A tryptophan in a surface loop is the most distinctive residue of this site on the target, a peptidoglycan binding-like domain-containing protein from Rhodospirillales. The structures and binding outcomes that follow are all computed, and none has been measured.

Target sequence: MPNLYQLKSSIDESASADEDDVLAVKTALNRIGYYDDPGWGISSYPDRNLFDAIQKFQTDFGLTSDRVMKPGGPTEKELAARSPIYRCVRCGGPHGGVYGPICHKCLEREQNS

Starting binder, a 63-residue minibinder: SSSDEMERELERLVAEALREARRGNKRAIRETLRRIIRLARANRLSQDLVNAILESIRRVFRQ

Folding the sequences together gives this model.
């Protein structure tokens, strides 16, 4: 399998979060039913529903329910085990691994050039 | 003042997003939200305000 996506920085309510980190975590949580797509697509903004989803995930899996994900921490490890997200080898962005090491956007760009 | 101009622009963008949410236009919602988020970051608007805006749009979209 290609490289798992790894957080660049902590995701917490009191700080600016990396946009790719947020997208990766929302996508992973959406896949396993913790984060709902609002109907227009999952954004990279760290909204309240993201932190509620992190907390619910933490509670359900016996983790510290602090609404925080730290790089390499127990919440990231648990989420990666249950809903792996991968790092695109072209753009570095998060993806589901459906097309191997390249995300759908990059694959389309290469096929259409 | 520039704060008043920002507030007027934010109000216009939020009204547009709510209108597009009533229409069910997903792409327009996404595009308008990107503009709202850029404005919020540039002016350091509170997370509570942005979350309230997102919740309002979500509520209208789901009706």
């Amino acid at each position: 399998m290609p490289n798992l996506y790894q957080l660049k920085s902590s995701i917490d309510e009191s700080a600016s979060a990396d946009e790719d980190d947020v997208l990766a975590v929302k996508t992973a949580l959406n896949r396993i039913g913790y984060y709902d797509d609002p109907g227009w697509g999952i954004s990279s903004y760290p909204d309240r529903n993201l932190f509620d989803a992190i907390q619910k995930f933490q509670t359900d899996f016996g983790l510290t329910s602090d609404r925080v994900m730290k790089p390499g921490g127990p919440t990231e490890k648990e989420l990666a085990a249950r809903s792996p997200i991968y790092r695109c080898v072209r753009c570095g962005g998060p993806h589901g691994g459906v097309y191997g090491p390249i995300c759908h956007k990059c694959l389309e760009r290469e096929q259409n050039s | 003042s520039s704060s008043d101009e920002m507030e007027r622009e934010l109000e216009r963008l939020v009204a547009e997003a709510l209108r597009e949410a009533r229409r069910g236009n997903k792409r327009a919602i996404r595009e308008t939200l990107r503009r709202i988020i850029r404005l919020a970051r540039a002016n350091r608007l509170s997370q509570d305000l942005v979350n309230a805006i997102l919740e309002s749009i979500r509520r209208v979209f789901r009706q």

At the start, binder K26, I29, R30 and L33 (helix 2) and I57 and F61 (helix 3) surround that tryptophan, target W40. Binder I37, V50 and L54 lie against target Y45. Each variant is made from, and compared with, the best design so far, called the template.

## Position 54

What is the predicted verdict on L54S? Unfavorable: binding is expected to be far weaker, and the template stays. L54, on helix 3, rests against target Y45, whereas the serine variant has no reliably modelled complex. A small polar side chain may lack the hydrophobic bulk needed to support this helix or the interface.

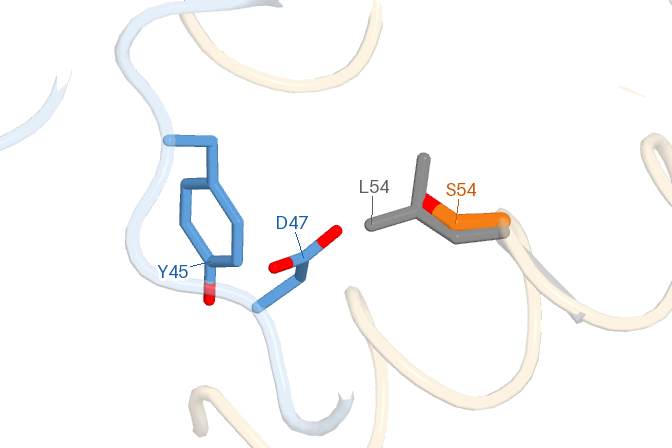
L54S laid onto the template's pose near target Y45 and D47, with the old side chain gray, the new one orange and target residues blue. These views use one predicted model apiece and draw its polar contacts as dashes; the text goes by what most predictions agree on, which may be fewer bonds.

## Positions 30 and 55

Would R30K/E55V leave binding unaffected? No, predicted binding drops sharply, and the pair is discarded. R30, on helix 2, lies against target W40 and hydrogen-bonds to its backbone, while E55, on helix 3, has no lasting target contact. The variant finds no convincing placement, and this result cannot separate the two mutations.

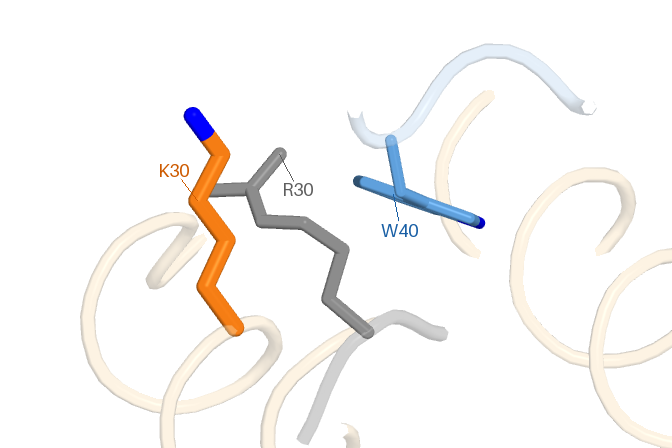
R30K beside target W40.

## Positions 51 and 52

Does N51S/A52S increase binding, decrease it or leave it unchanged? It increases predicted binding, and this variant becomes the template. On helix 3, S51 keeps asparagine's packing and backbone hydrogen bond with target R48, and S52 grazes that arginine where alanine made no steady contact. Binder Q47 trades its hydrogen bond to target E13 for packing on target F51, and binder L54 eases off target Y45. A smaller residue at 51 may seat the helix better, though neither mutation is tested alone.

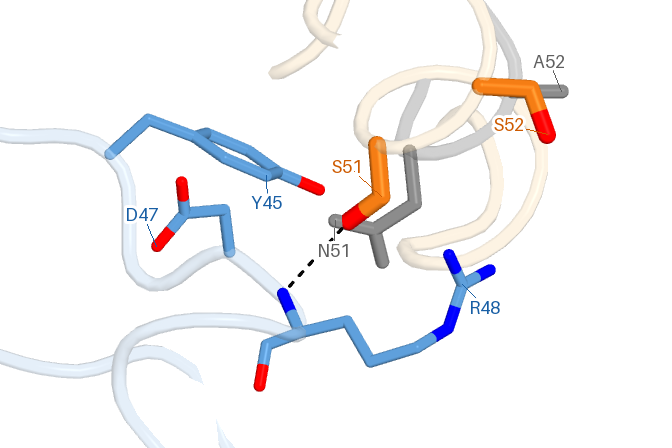
N51S/A52S near target Y45, D47 and R48.

## Positions 48 and 52

Is the D48L/S52W variant worse at binding than the template? Yes, it is predicted to be far worse, and it is dropped. Binder D48, on helix 3, forms a salt bridge with target R48, which S52 also brushes. Neither replacement holds a target contact, and binder Q47 leaves target F51. Hydrophobic side chains are probably poor partners for this arginine.

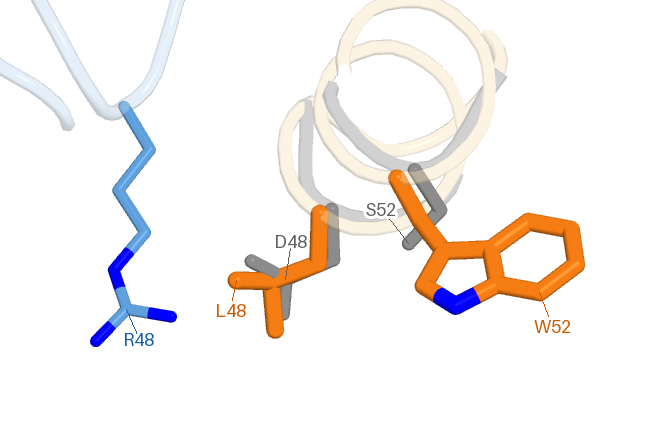
D48L/S52W near target R48.

## Positions 41 and 46

Is complex formation favored or disfavored by R41E/S46N? It is strongly disfavored in the prediction, so the template stands. R41, on helix 2, packs and forms a salt bridge with target E19, and hydrogen-bonds to the backbone of target S44. S46, in a binder loop, only skims target Y45. No dependable complex emerges. Repulsion between the new glutamate and target E19 is plausible, although S46N may contribute.

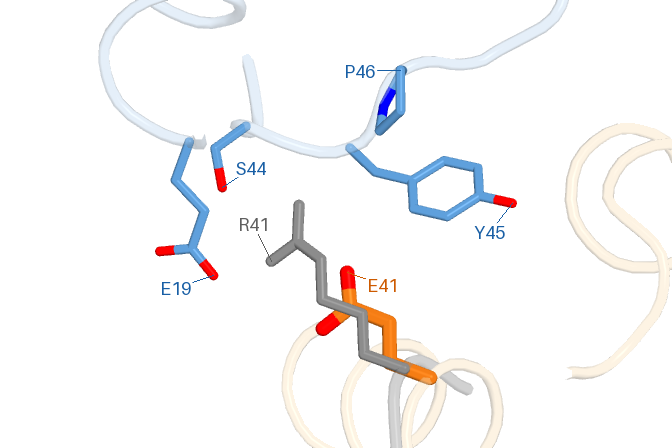
R41E near target E19, S44, Y45 and P46.

## Position 52

What is the verdict on S52D? Favorable: predicted binding is stronger, and the mutation is carried forward. Serine only grazes target R48, but aspartate forms a salt bridge with it, as binder D48 does. The added charge pairing is the likely source of the gain.

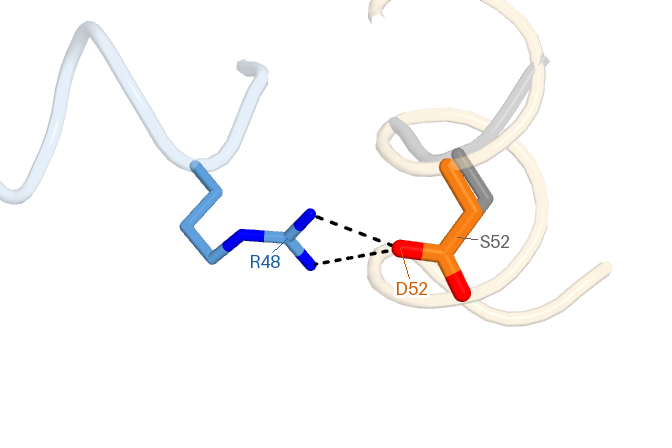
S52D beside target R48.

## Position 29

Is it true that I29M leaves binding unaffected? No, predicted binding falls steeply, and isoleucine stays. Both side chains pack against target W40 from helix 2, though binder K26 loses touch with target G39. That small difference hardly explains the drop. Perhaps branched isoleucine holds a shape that flexible methionine cannot.

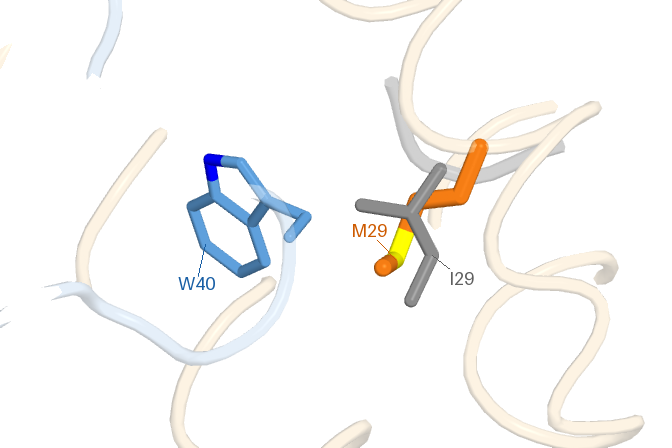
I29M beside target W40.

## Position 26

Is binding increased, decreased or unchanged by K26S? It is predicted to be about unchanged, and the template is kept. Lysine reaches from helix 2 to target G39 and W40, while serine touches only the tryptophan. Binder R41 gains a hydrogen bond to target S44. A long, positive side chain seems dispensable at 26.

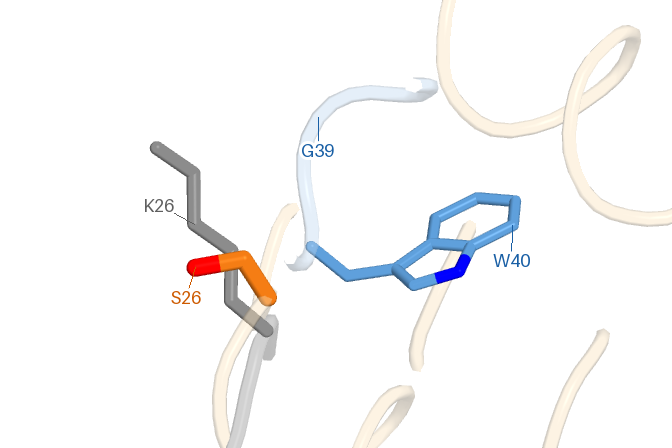
K26S near target G39 and W40.

## Positions 29 and 61

Does I29W/F61M bind worse than the template? Yes, far worse by prediction, and both mutations are set aside. I29 meets target W40, and F61 covers target G39 and W40, but the variant cannot be placed with confidence. A bulky tryptophan could crowd this cluster, and methionine gives up a flat aromatic face. Either could be responsible.

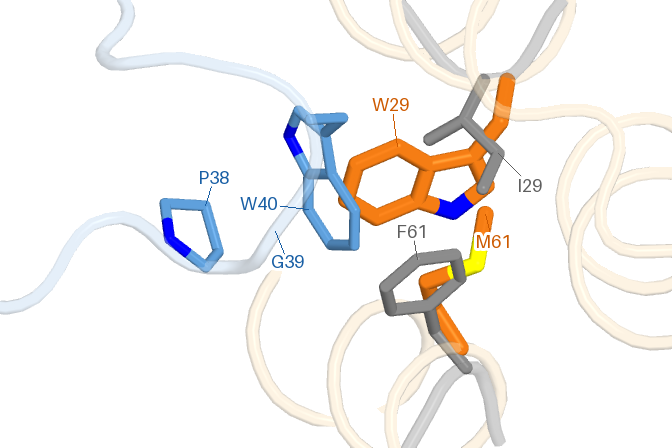
I29W/F61M laid onto the template's pose near target P38, G39 and W40.

## Position 51

Does S51R favor or disfavor the complex? It heavily disfavors the modelled complex, so serine remains. S51 sits against target R48 and hydrogen-bonds to its backbone, while the arginine variant has no trustworthy pose. The long, positive side chain probably fits poorly here and may repel target R48.

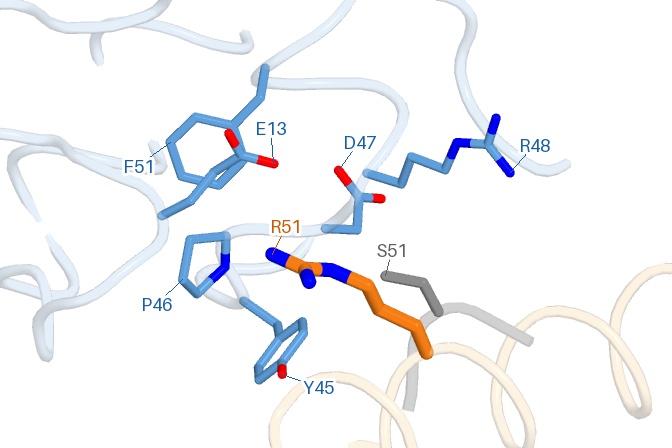
S51R among target Y45, D47, R48 and F51.

## Positions 46 and 47

How does S46D/Q47I fare? Favorably: binding is predicted to strengthen, and this is the new template. Loop residue 46 skims target Y45 before and after. On helix 3, Q47 leans on target R48 in the outgoing template, whereas I47 packs against target E13, A15 and D47. Binder R41 exchanges its salt bridge with target E19 for a hydrogen bond to the backbone of target A17. Isoleucine's new packing may be what helps, but the mutations arrive together.

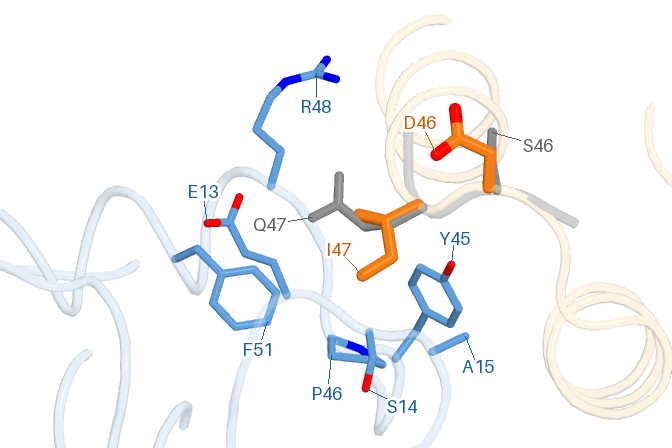
S46D/Q47I near target E13, A15, Y45 and R48.

## Positions 40 and 61

Would binding be unaffected by A40Q/F61H? No, it is expected to drop a long way, and the variant is not kept. Binder residue 40, on helix 2, still only brushes target Y45, and H61 covers target G39 and W40 as phenylalanine does. Binder R41 loses its hold on target A17, E19 and S44, while binder K26 gains a backbone hydrogen bond to target G39 and L54 packs on target Y45. Glutamine may disturb neighboring R41, or polar histidine may suit the tryptophan less well.

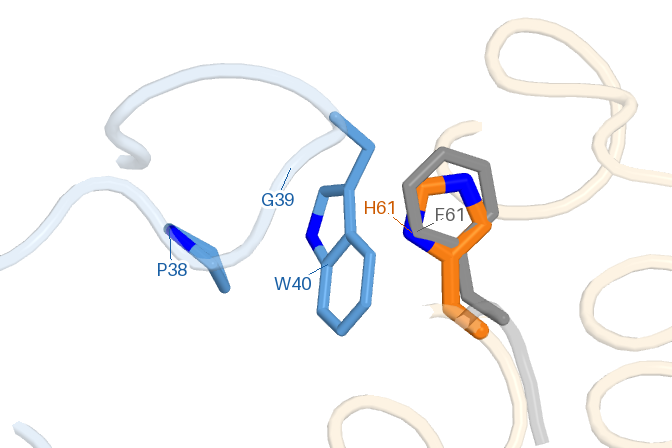
F61H near target P38, G39 and W40.

## Positions 47 and 58

Does I47Q/R58N raise binding, lower it or leave it alone? It lowers predicted binding, and the template holds. Glutamine gives up isoleucine's packing on target E13, A15 and D47 for contact with target F51. On helix 3, N58 touches target P38 and W40, just as arginine does. Binder R41 regains its salt bridge and L54 packs on target Y45 and D47, without making up the loss. This again suggests that I47 helps, though R58N clouds the comparison.

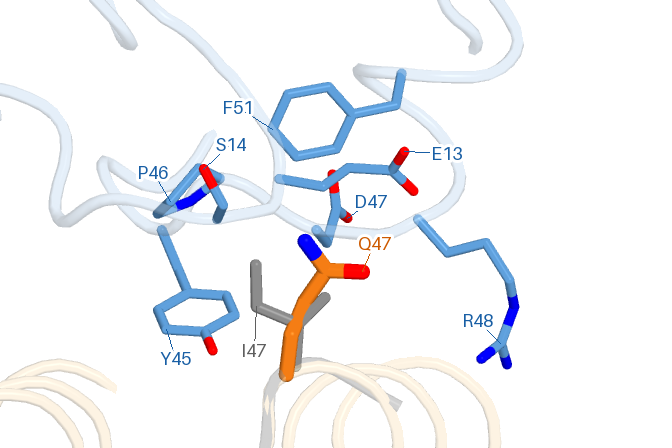
I47Q near target E13, D47, R48 and F51.

## Positions 52 and 57

Is D52Q/I57M a worse binder than the template? No, the two are comparable in the prediction, and the template stays. Q52 loses the salt bridge to target R48, while M57 keeps isoleucine's contact with target W40. Binder L33 and R58 slip off that tryptophan, and S51 stops packing on target R48. Gains may compensate: binder K26 and E55 hydrogen-bond to target G39 and N49 respectively, and L54 meets target D47. The D52 salt bridge thus looks useful but replaceable.

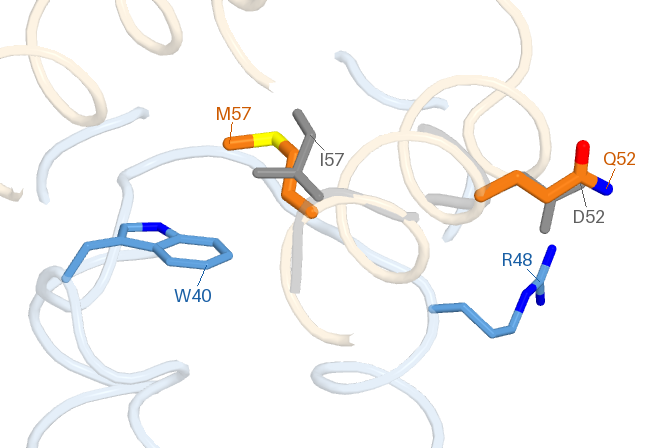
D52Q/I57M near target R48 and W40.

## Position 30

Is the complex favored or disfavored by R30K? Neither: predicted binding is much the same, and arginine is retained. Lysine merely grazes target W40, losing the close packing and backbone hydrogen bond, apparently at little cost. The earlier R30K/E55V result may therefore reflect E55V or the combination, although the template has since changed.

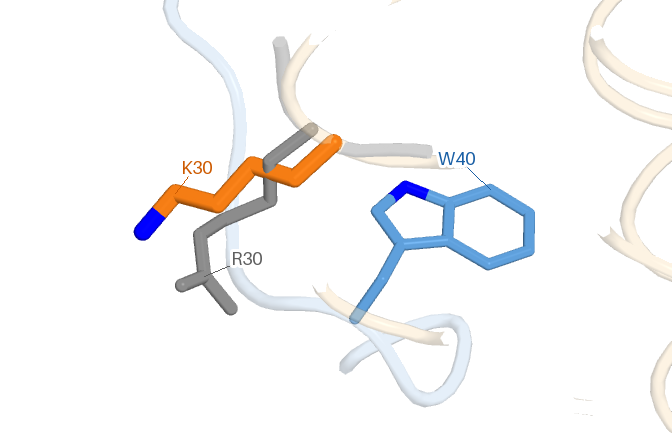
R30K next to target W40.

## Position 33

What is the verdict on L33M? Indifferent: no real change in binding is predicted, so leucine stays. Methionine takes over the packing on target W40 from helix 2. Binder K26 leaves target G39, L54 meets target D47, and R41 swaps its bond to target A17 for the salt bridge with target E19. Either hydrophobic side chain seems to serve at 33.

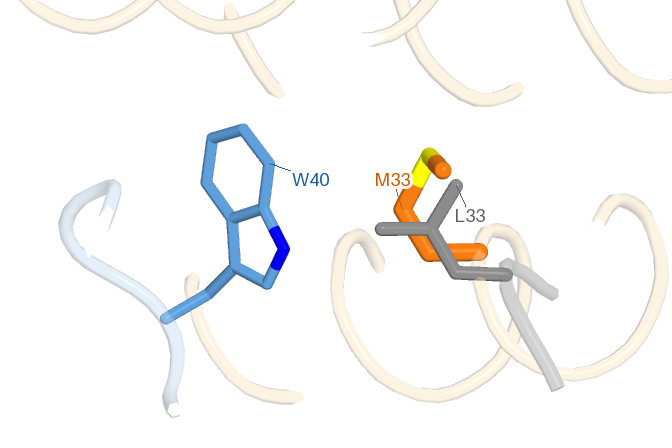
L33M beside target W40.

## Positions 26 and 62

Would K26R/R62Q leave binding as it is? Yes, predicted binding is essentially unaffected, and the pair is not adopted. R26 keeps lysine's packing on target G39 and W40 and adds a hydrogen bond to the glycine's backbone. At the end of helix 3, residue 62 shifts its backbone hydrogen bond from target D37 to P38. These edge positions appear to accept different polar side chains.

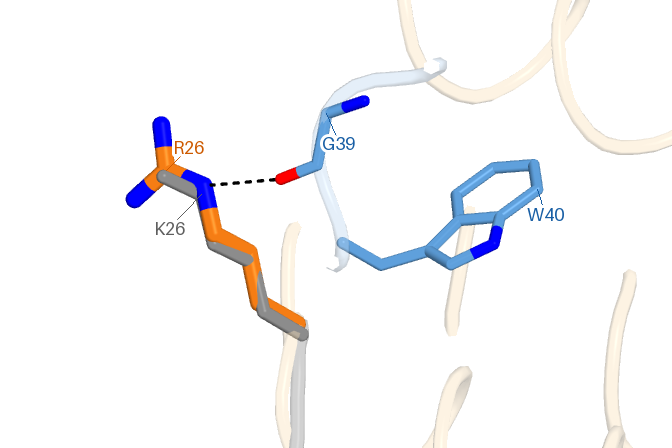
K26R near target G39 and W40.

## Positions 51 and 54

Does S51M/L54M increase binding, decrease it or make no difference? It greatly decreases predicted binding, and the template is unchanged. S51 packs and hydrogen-bonds at target R48, and L54 now lightly touches target W40, Y45 and D47. With both methionines, no credible complex is found. Crowding at 51 would agree with S51R, but L54M may share the blame.

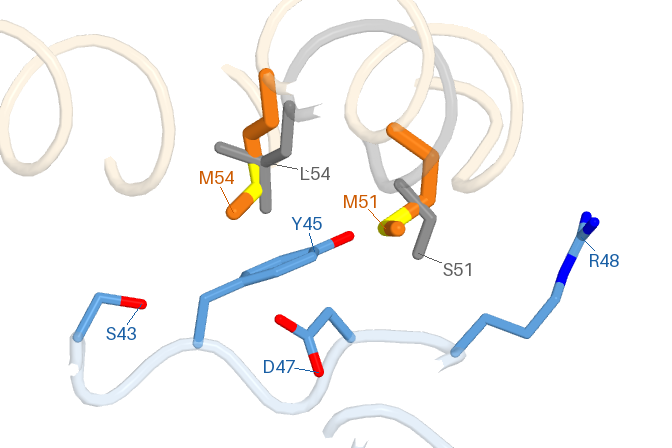
S51M/L54M near target S43, Y45, D47 and R48.

## Position 41

Is R41F worse at binding than the template? No, they are predicted to be comparable, and arginine stays. R41 hydrogen-bonds to the backbones of target A17 and S44 and packs on target E19. Phenylalanine cannot make those bonds, but packs on target E19, Y45 and P46. The broader packing seems to compensate, so a positive charge appears optional here.

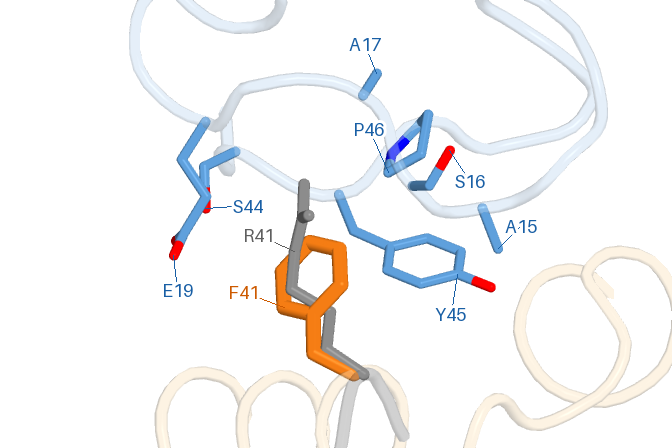
R41F near target A17, E19, S44, Y45 and P46.

## What this target wants

The best design overall is the S46D/Q47I variant, which carries S46D/Q47I/N51S/A52D relative to the start. It is predicted to bind far better than the starting binder, with a confidently modelled interface.

Final sequence: SSSDEMERELERLVAEALREARRGNKRAIRETLRRIIRLARANRLDIDLVSDILESIRRVFRQ

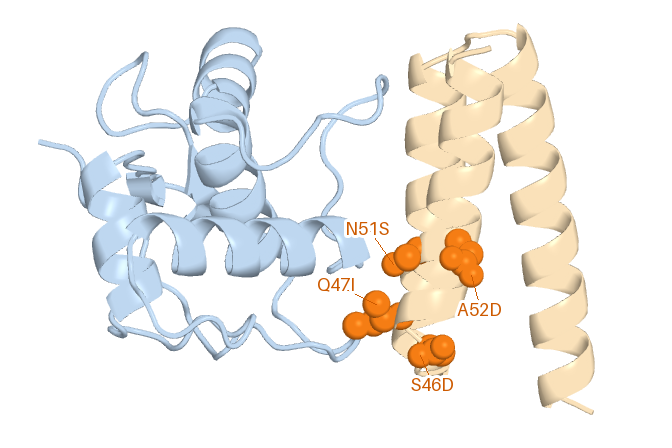
The whole final complex, with the target pale blue, the binder pale orange and the side chains that differ from the start as orange spheres.

The predictions favor a hydrophobic cradle for target W40, made of binder I29, L33, I57 and F61. Position 29 is sensitive even to methionine, which is tolerated at 33 and, alongside D52Q, at 57. Phenylalanine is the safer choice at 61, although it is only ever replaced in pairs of mutations. The polar rim at 26, 30 and 62 is more forgiving.

Around target R48, the predictions favor aspartates at binder 48 and 52, with a small hydrogen-bonding residue at 51. Binder I37 and V50 cover target Y45 and are never varied, while leucine is preferred nearby at 54. Isoleucine appears to suit 47, against target E13, A15 and D47. Position 41 can use either arginine's hydrogen bonds or phenylalanine's packing.

The predictions argue against serine at 54 and long side chains at 51. Less certainly, since these come from paired mutations, they also warn against hydrophobic replacements at 48 and 52, valine at 55, and a negative charge at 41 facing target E19.